The target is a nucleotidyltransferase domain-containing protein from Chloroflexota, possibly just one domain of it. Its binding site spans a helix, a strand and adjoining loops.

Target sequence: MISPEKMAEYRRTAQKRQATAVAKLDERFALGQTIARELADLLRADFGAEQVFLFGSLTDRDLFHTRSDIDLAAWGIAEGRYLAAVAAVTGHQTAFSVDLVRLVETEGIAL

Starting nanobody: QVQLQESGGGLVQAGGSLKLSCTASGLTSSIYSMGWFRQIARKKREFVASIITSSGYTNYLDSVKGRFIISRDDAKNTLYLQMNSLKPEDTAVYYCAAEVLTYRGAIPLPTLYWGQGTQVTVSS

Backbone model:
């Protein structure tokens, strides 16, 4: 049989654990966005990327979870440099897995 | 399903040579580029060399330039890496990669496929 005092203690501990988990996830979300900006700079400076886009769960905190990747897409990567760019962005750090999609020209109508 | 199979790894003394092969199968789309990566245990994969299939344009990791030669046989869908003047620091598992153009609707999306790896060990 659990006393009211014990039940209240259990409830406070659970609330503190939940708040800590939310705070840690917020910190990871911000870190992921910081790293994404560093990778975009690297892609522009070292690989000739003209435009770099962030997509996936780092664009929306509600979609973000502890195992979320950094998802980047890049336009204008210098010819023949895509595979080297993949190695550079995936080897930059260890806190996140990184995915890099090379955007290619499509046939279409200019808007 | 695209599959890449590496072969040609082995044990060699420093200063020796090896030639790696990678054969692509299960292709439903064209390969745009191929490359070699290497991985030392518990470290990240390192880019070694790449080739664009249509132009033959190549890129190399600086430390292998002049020692390694990437090439491709289009008729066999086979990628090669001729490794000369091998050093102990070249010891790694070597992975083949292929960039294949796939589509999501009308939007072309390059997809990267990996082989299973072949061990190269260079003894001093």
């Amino acid at each position: 049989m659990i006393s009211p005092e014990k039940m209240a203690e259990y409830r406070r501990t659970a609330q503190k654990r939940q708040a800590t988990a939310v705070a840690k996830l917020d910190e990871r979300f911000a870190l992921g966005q910081t790293i994404a900006r560093e990778l975009a700079d690297l892609l522009r400076a070292d690989f000739g990327a003209e435009q770099v886009f962030l997509f996936g769960s780092l664009t929306d905190r509600d979609l973000f979870h502890t195992r979320s990747d950094i998802d980047l897409a890049a336009w204008g990567i210098a010819e023949g440099r895509y595979l080297a760019a993949v190695a550079a962005v995936t080897g930059h750090q260890t806190a996140f897995s990184v995915d890099l999609v090379r955007l290619v020209e499509t046939e279409g109508i200019a808007l | 399903q695209v599959q890449l199979q590496e072969s040609g790894g082995g044990l060699v003394q420093a200063g020796g040579s090896l030639k790696l092969s990678c054969t692509a199968s299960g292709l439903t789309s064209s390969i745009y580029s191929m490359g070699w990566f290497r991985q030392i245990a518990r470290k990240k994969r390192e880019f070694v060399a790449s080739i664009i299939t249509s132009s033959g344009y190549t890129n190399y990791l600086d430390s292998v330039k002049g020692r390694f030669i990437i090439s491709r046989d289009d008729a066999k869908n086979t990628l090669y890496l001729q490794m000369n003047s091998l050093k102990p620091e070249d010891t790694a598992v070597y992975y083949c990669a292929a960039e294949v153009l796939t589509y999501r609707g009308a939007i072309p999306l390059p997809t990267l496929y990996w082989g299973q790896g072949t061990q190269v060990t260079v003894s001093s």

All structures and binding outcomes here are computed by a model, not measured. Numbering is sequential along each chain, without an antibody scheme. Changes are always in the binder, and each trial is compared with the working design, the best so far.

Binder N59 (CDR2) hydrogen-bonds to the backbone of target G80, and binder P108 (CDR3) rests on target V104. Is N59L+P108F enhancing, neutral or detrimental? Neutral, by prediction. L59 trades its hydrogen bond for contact with target R81, while F108 bonds backbone to backbone with target V104 and reaches T106. Gains and losses may cancel.

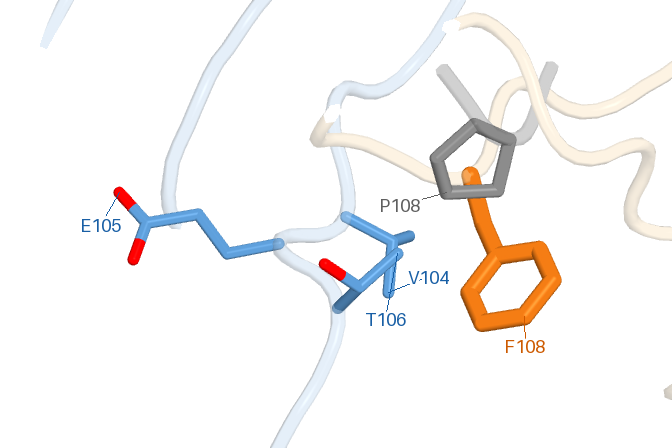
P108F beside target V104 and T106, with the old side chain gray, the new one orange and target residues blue. In every panel, a dashed line is a polar contact in that particular model; a bond that most other predictions lack is treated as absent in the text.

Binder S50 (CDR2) bonds to the target's G80 backbone and touches its L83. Nearby I52 lies against target E79 and G80, and P108 against V104. After S50N+I52V+P108N, how well does the nanobody bind? Probably less well. The model finds no reliable placement. Asparagine may crowd serine's niche, though no change is isolated.

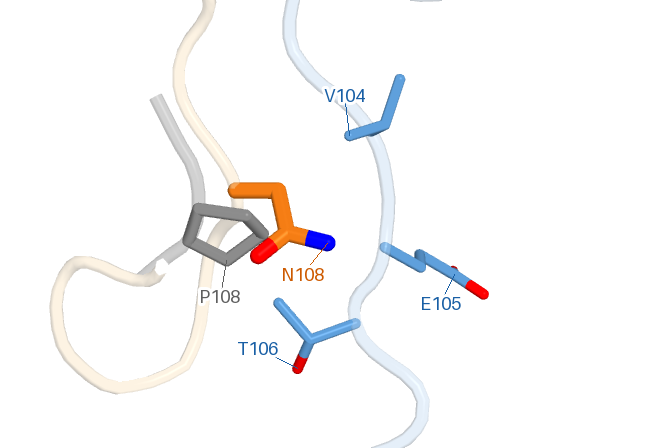
P108N beside target V104 and T106.

In CDR3, binder E99 touches target Y82 and forms a salt bridge with target R102, while binder L109 has no stable contact. Does S50R+E99G+L109M, which also replaces the serine at target G80, improve binding? No, the prediction is a large regression. The binding mode becomes uncertain. Glycine cannot make the salt bridge, and arginine is probably too bulky for position 50.

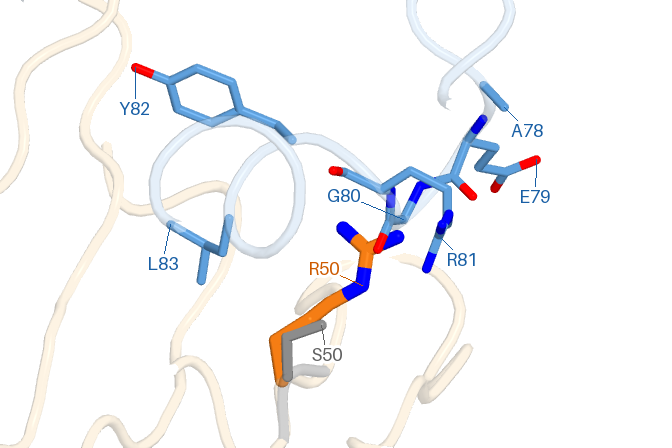
S50R overlaid on the earlier pose, near target G80 and L83.

Binder S54 (CDR2) makes no lasting contact, and P110 (CDR3) sits against target V104. Any benefit from S54R+P110T? Yes, a large predicted benefit, and both changes enter the working design. R54 stays off the target, but T110 makes a backbone hydrogen bond with target R102, and binder P108 gains one with target V104. Threonine supplies the backbone NH that proline lacks, plausibly helping CDR3 pair with the target's strand, although R54 could contribute indirectly.

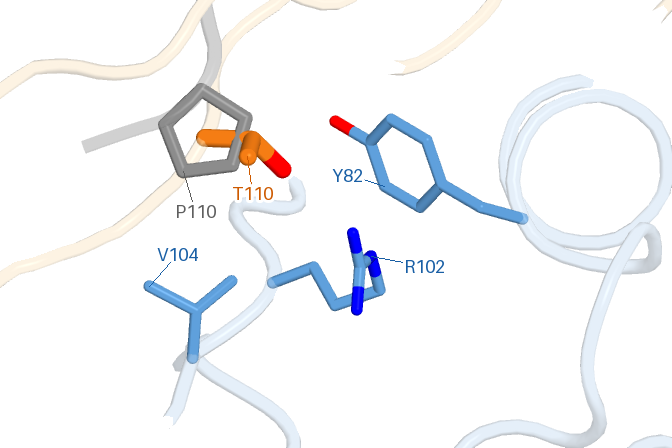
P110T among target Y82, R102 and V104.

Binder Y32 (CDR1) leans on target R102, whose backbone pairs with binder T110. Is Y32K+T110S an upgrade? No, a steep predicted downgrade. S110 keeps the backbone bond, but K32 disengages, and binder S50 and L112 lose target L83, despite new contacts from binder K44. Lysine may be repelled by the target's arginine, and threonine's methyl group may also be missed.

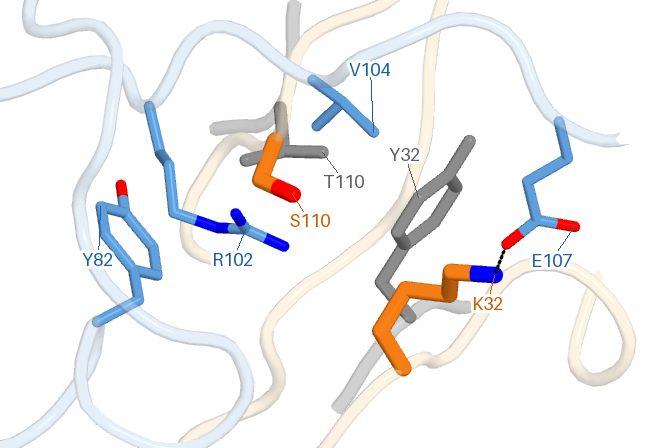
T110S and Y32K near target Y82, R102 and V104.

Binder I52 touches target E79 and G80, while Y57 (CDR2) and T102 (CDR3) have no steady partners in the working design. How does I52V+Y57S+T102R affect affinity? It is predicted to enhance it, so all three are carried forward. V52 touches only target E79, and the other two remain unengaged. The contacts do not explain the gain.

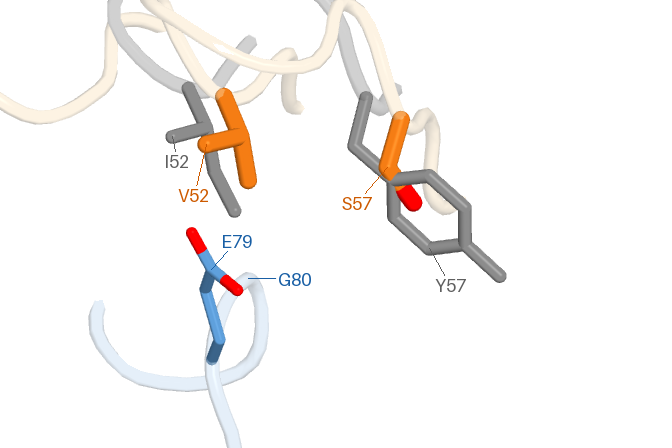
I52V and Y57S near target E79 and G80.

Binder T53 (CDR2) and R104 (CDR3) make no regular contact, and T111 (CDR3) grazes target Y82 and V101. How well does T53V+R104L+T111S bind? Probably about as well as before. Those positions stay peripheral, which likely explains the tolerance, though binder L112 gains a backbone hydrogen bond to target Y82.

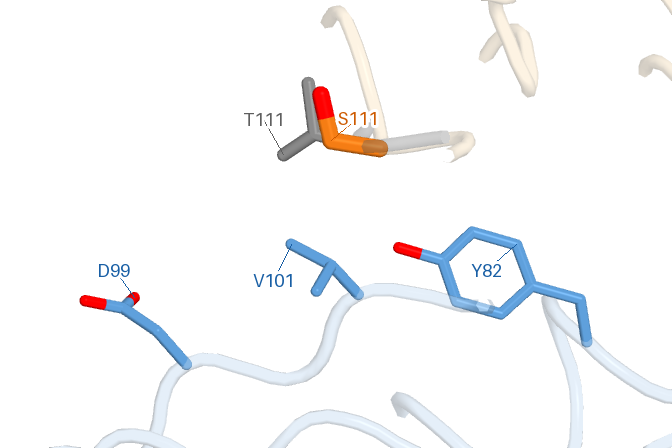
T111S near target Y82 and V101.

Binder A106 (CDR3) does not settle against the target, and T111 only brushes it. Is A106G+T111S an improvement? No, predicted binding is neither better nor worse. Each position loses a methyl group that apparently does little, and contacts are unchanged.

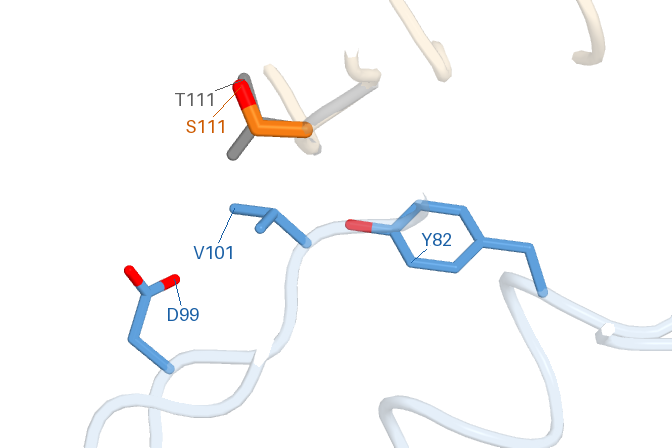
T111S with target Y82, D99 and V101.

Binder Y103 (CDR3) skims target T106, while P108 touches both T106 and V104 and bonds to the latter's backbone. Any benefit from Y103F+P108L? No predicted benefit, no harm. F103 loses its faint contact, while L108 gives up target T106 but keeps its hold on V104. A backbone bond needs no particular side chain, which may explain why proline, leucine and phenylalanine all serve.

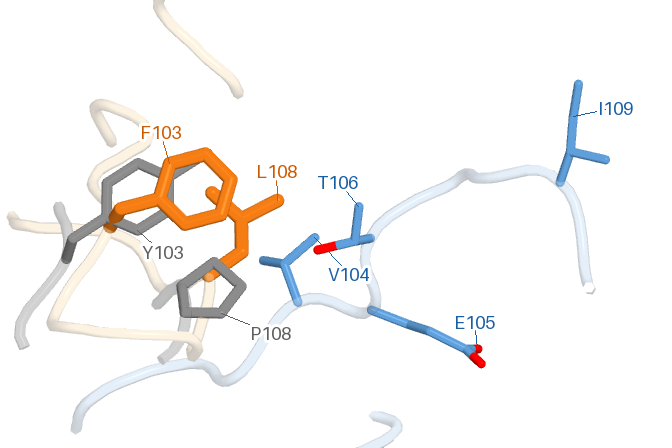
P108L and Y103F near target V104, T106 and I109.

Binder T53 and A106 lack stable contacts, and T111 lies at the fringe of target Y82 and V101. Is T53V+A106G+T111S an upgrade? No, a predicted sidegrade. Contacts stay the same, suggesting these side chains carry little of the interface.

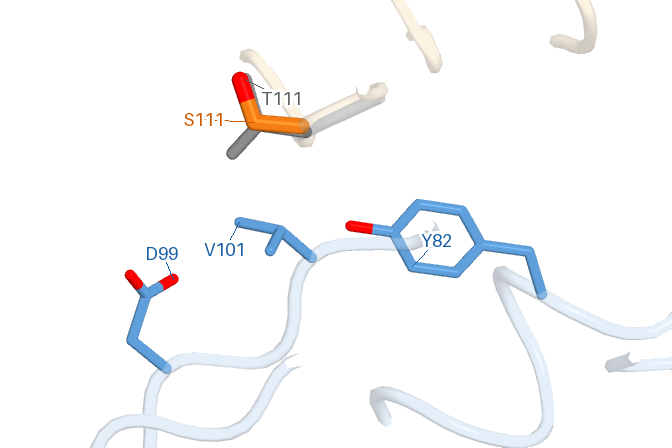
T111S alongside target Y82 and V101.

Binder G35 (CDR1) just reaches target L83, as T111 does Y82 and V101. Is G35I+T111W enhancing, neutral or detrimental? Strongly detrimental, the model predicts. I35 presses on target L83 and W111 on V101, but the nanobody shifts, separating binder F47, S50 and V52 from target A84, L83 and E79 respectively. The added bulk seems to pry established contacts apart.

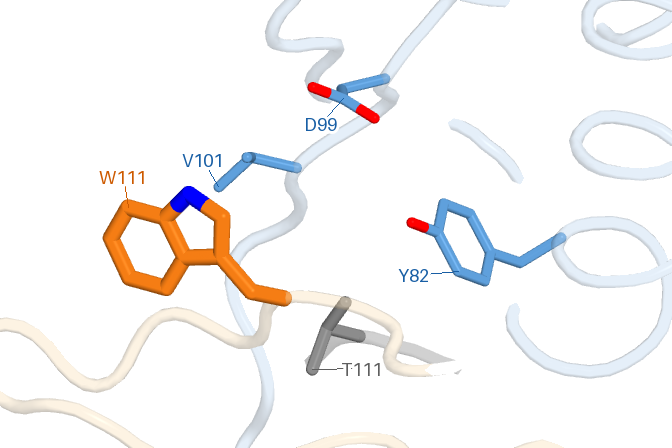
T111W next to target Y82 and V101.

Binder V52 touches target E79, and E99 engages target Y82 and R102. After V52I+E99K, how good is binding? Probably far poorer, and no convincing pose emerges. Earlier designs accommodate isoleucine at 52, so suspicion falls on lysine, which turns a salt bridge into a meeting of positive charges.

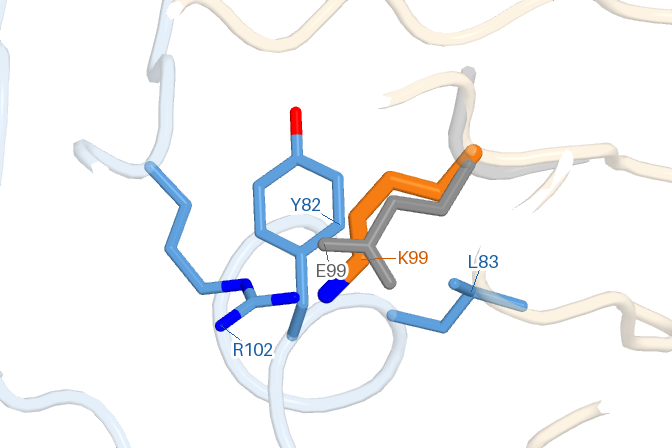
E99K superposed on the earlier pose, near target Y82, L83 and R102.

Binder A106 is unengaged, P108 holds target V104 and T106, and L112 (CDR3) nestles against target Y82, L83 and V86. Does A106K+P108E+L112M improve binding? No, it is a predicted regression. K106 grazes target T106, E108 keeps its V104 contacts and M112 retains leucine's partners, but binder Y32 and L109 lose target V104 and V101 respectively. Charges beside a nonpolar patch may be unwelcome, though methionine could share the blame.

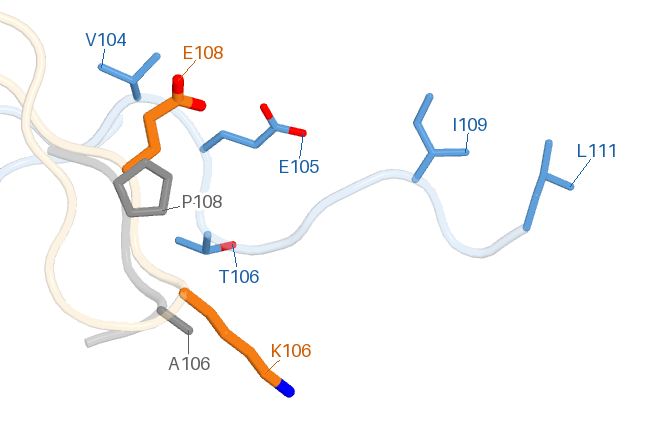
P108E and A106K near target V104, E105 and T106.

Binder Y32 and T110 both touch target V104 in the working design, T110 also bonds to target R102, and A106 is free. Any benefit from Y32K+A106G+T110A? None, it is an expected liability. A110 keeps the backbone bond and adds one to target Y82, but neither it nor K32 covers V104, and K32 only brushes target R102. Since A106G is tolerated elsewhere, lost packing at 32 or 110 is the likelier cause.

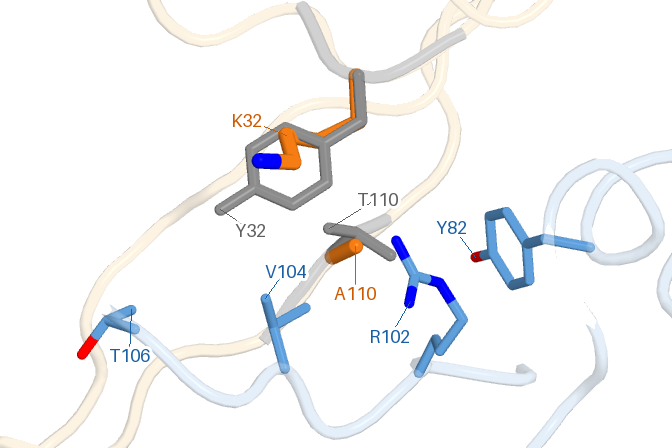
T110A and Y32K near target Y82, R102 and V104.

Binder G35 and S50 border target L83, S50 bonds to target G80, and E99 pairs with target R102. Is G35N+S50D+E99I an upgrade? No, a severe predicted downgrade, with no dependable pose. Isoleucine removes the salt bridge, and the other changes probably force larger polar groups against a hydrophobic leucine.

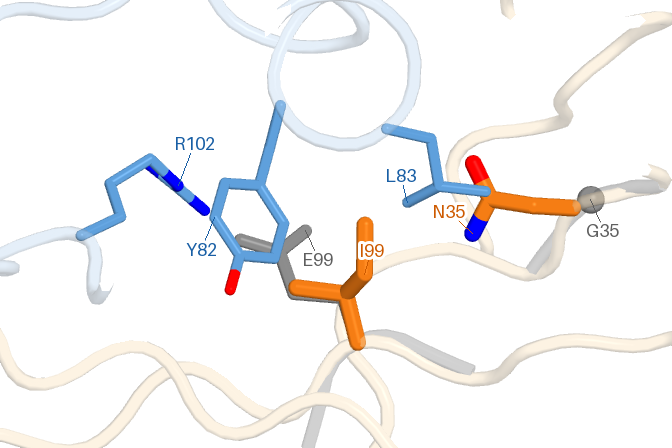
E99I and G35N placed on the earlier pose, near target Y82, L83 and R102.

Binder R104 and A106 have no steady partners, and T111 lightly touches target Y82 and V101. How does R104L+A106G+T111S affect affinity? The predicted effect is neutral. Binder Y32 moves from target V104 to E79, but the changed positions remain marginal, probably explaining their small influence.

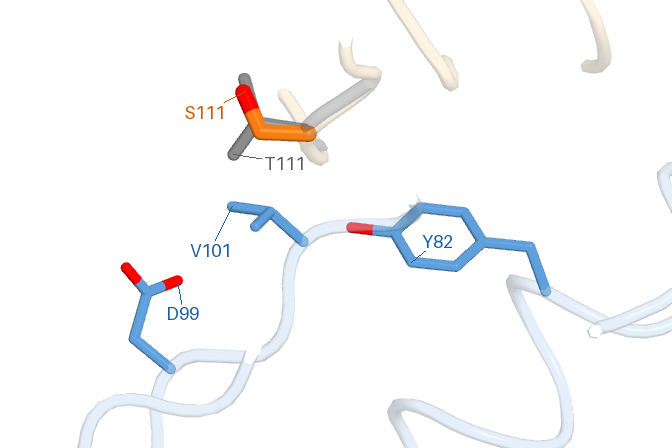
T111S in the vicinity of target Y82, D99 and V101.

The best design overall carries I52V+S54R+Y57S+T102R+P110T. It is predicted to bind far better than the starting nanobody, with moderate confidence in its interface.

Final sequence: QVQLQESGGGLVQAGGSLKLSCTASGLTSSIYSMGWFRQIARKKREFVASIVTRSGSTNYLDSVKGRFIISRDDAKNTLYLQMNSLKPEDTAVYYCAAEVLRYRGAIPLTTLYWGQGTQVTVSS

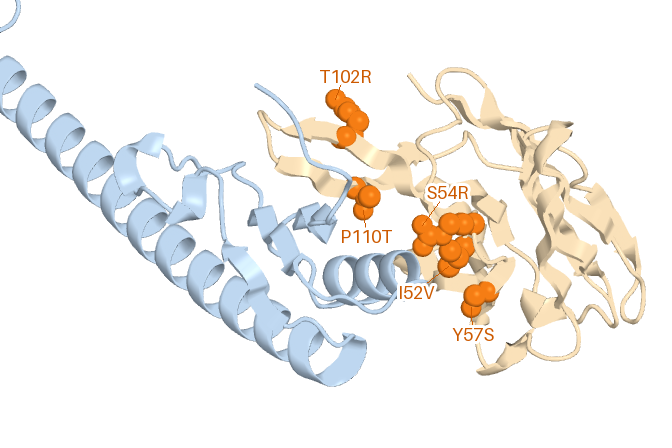
The final complex, with the target pale blue, the binder pale orange and the changed side chains as orange spheres.

The predictions favor hydrophobic cover for the target's helix: binder F37, F47 and L112 surround target L83 and reach A84, V86 and A87. Small residues at binder 35 and 50 appear to leave room for this fit, with S50 bonding to target G80. Binder 99 is best left as glutamate, opposite target R102, since every variant replacing it loses a reliable pose.

Along the target's strand, the predictions favor backbone pairing from binder 108 and 110, with proline or another nonpolar residue at 108 and threonine at 110. Tyrosine at binder 32 helps cover target V104. Binder 53, 104 and 106 tolerate the uncharged replacements tried, and 111 accepts serine. The things to avoid are bulk at binder 35, 50 and 111, lysine at 32 or 99, and possibly charge at 106 or 108. Each of these preferences is an inference, because every trial combines several changes.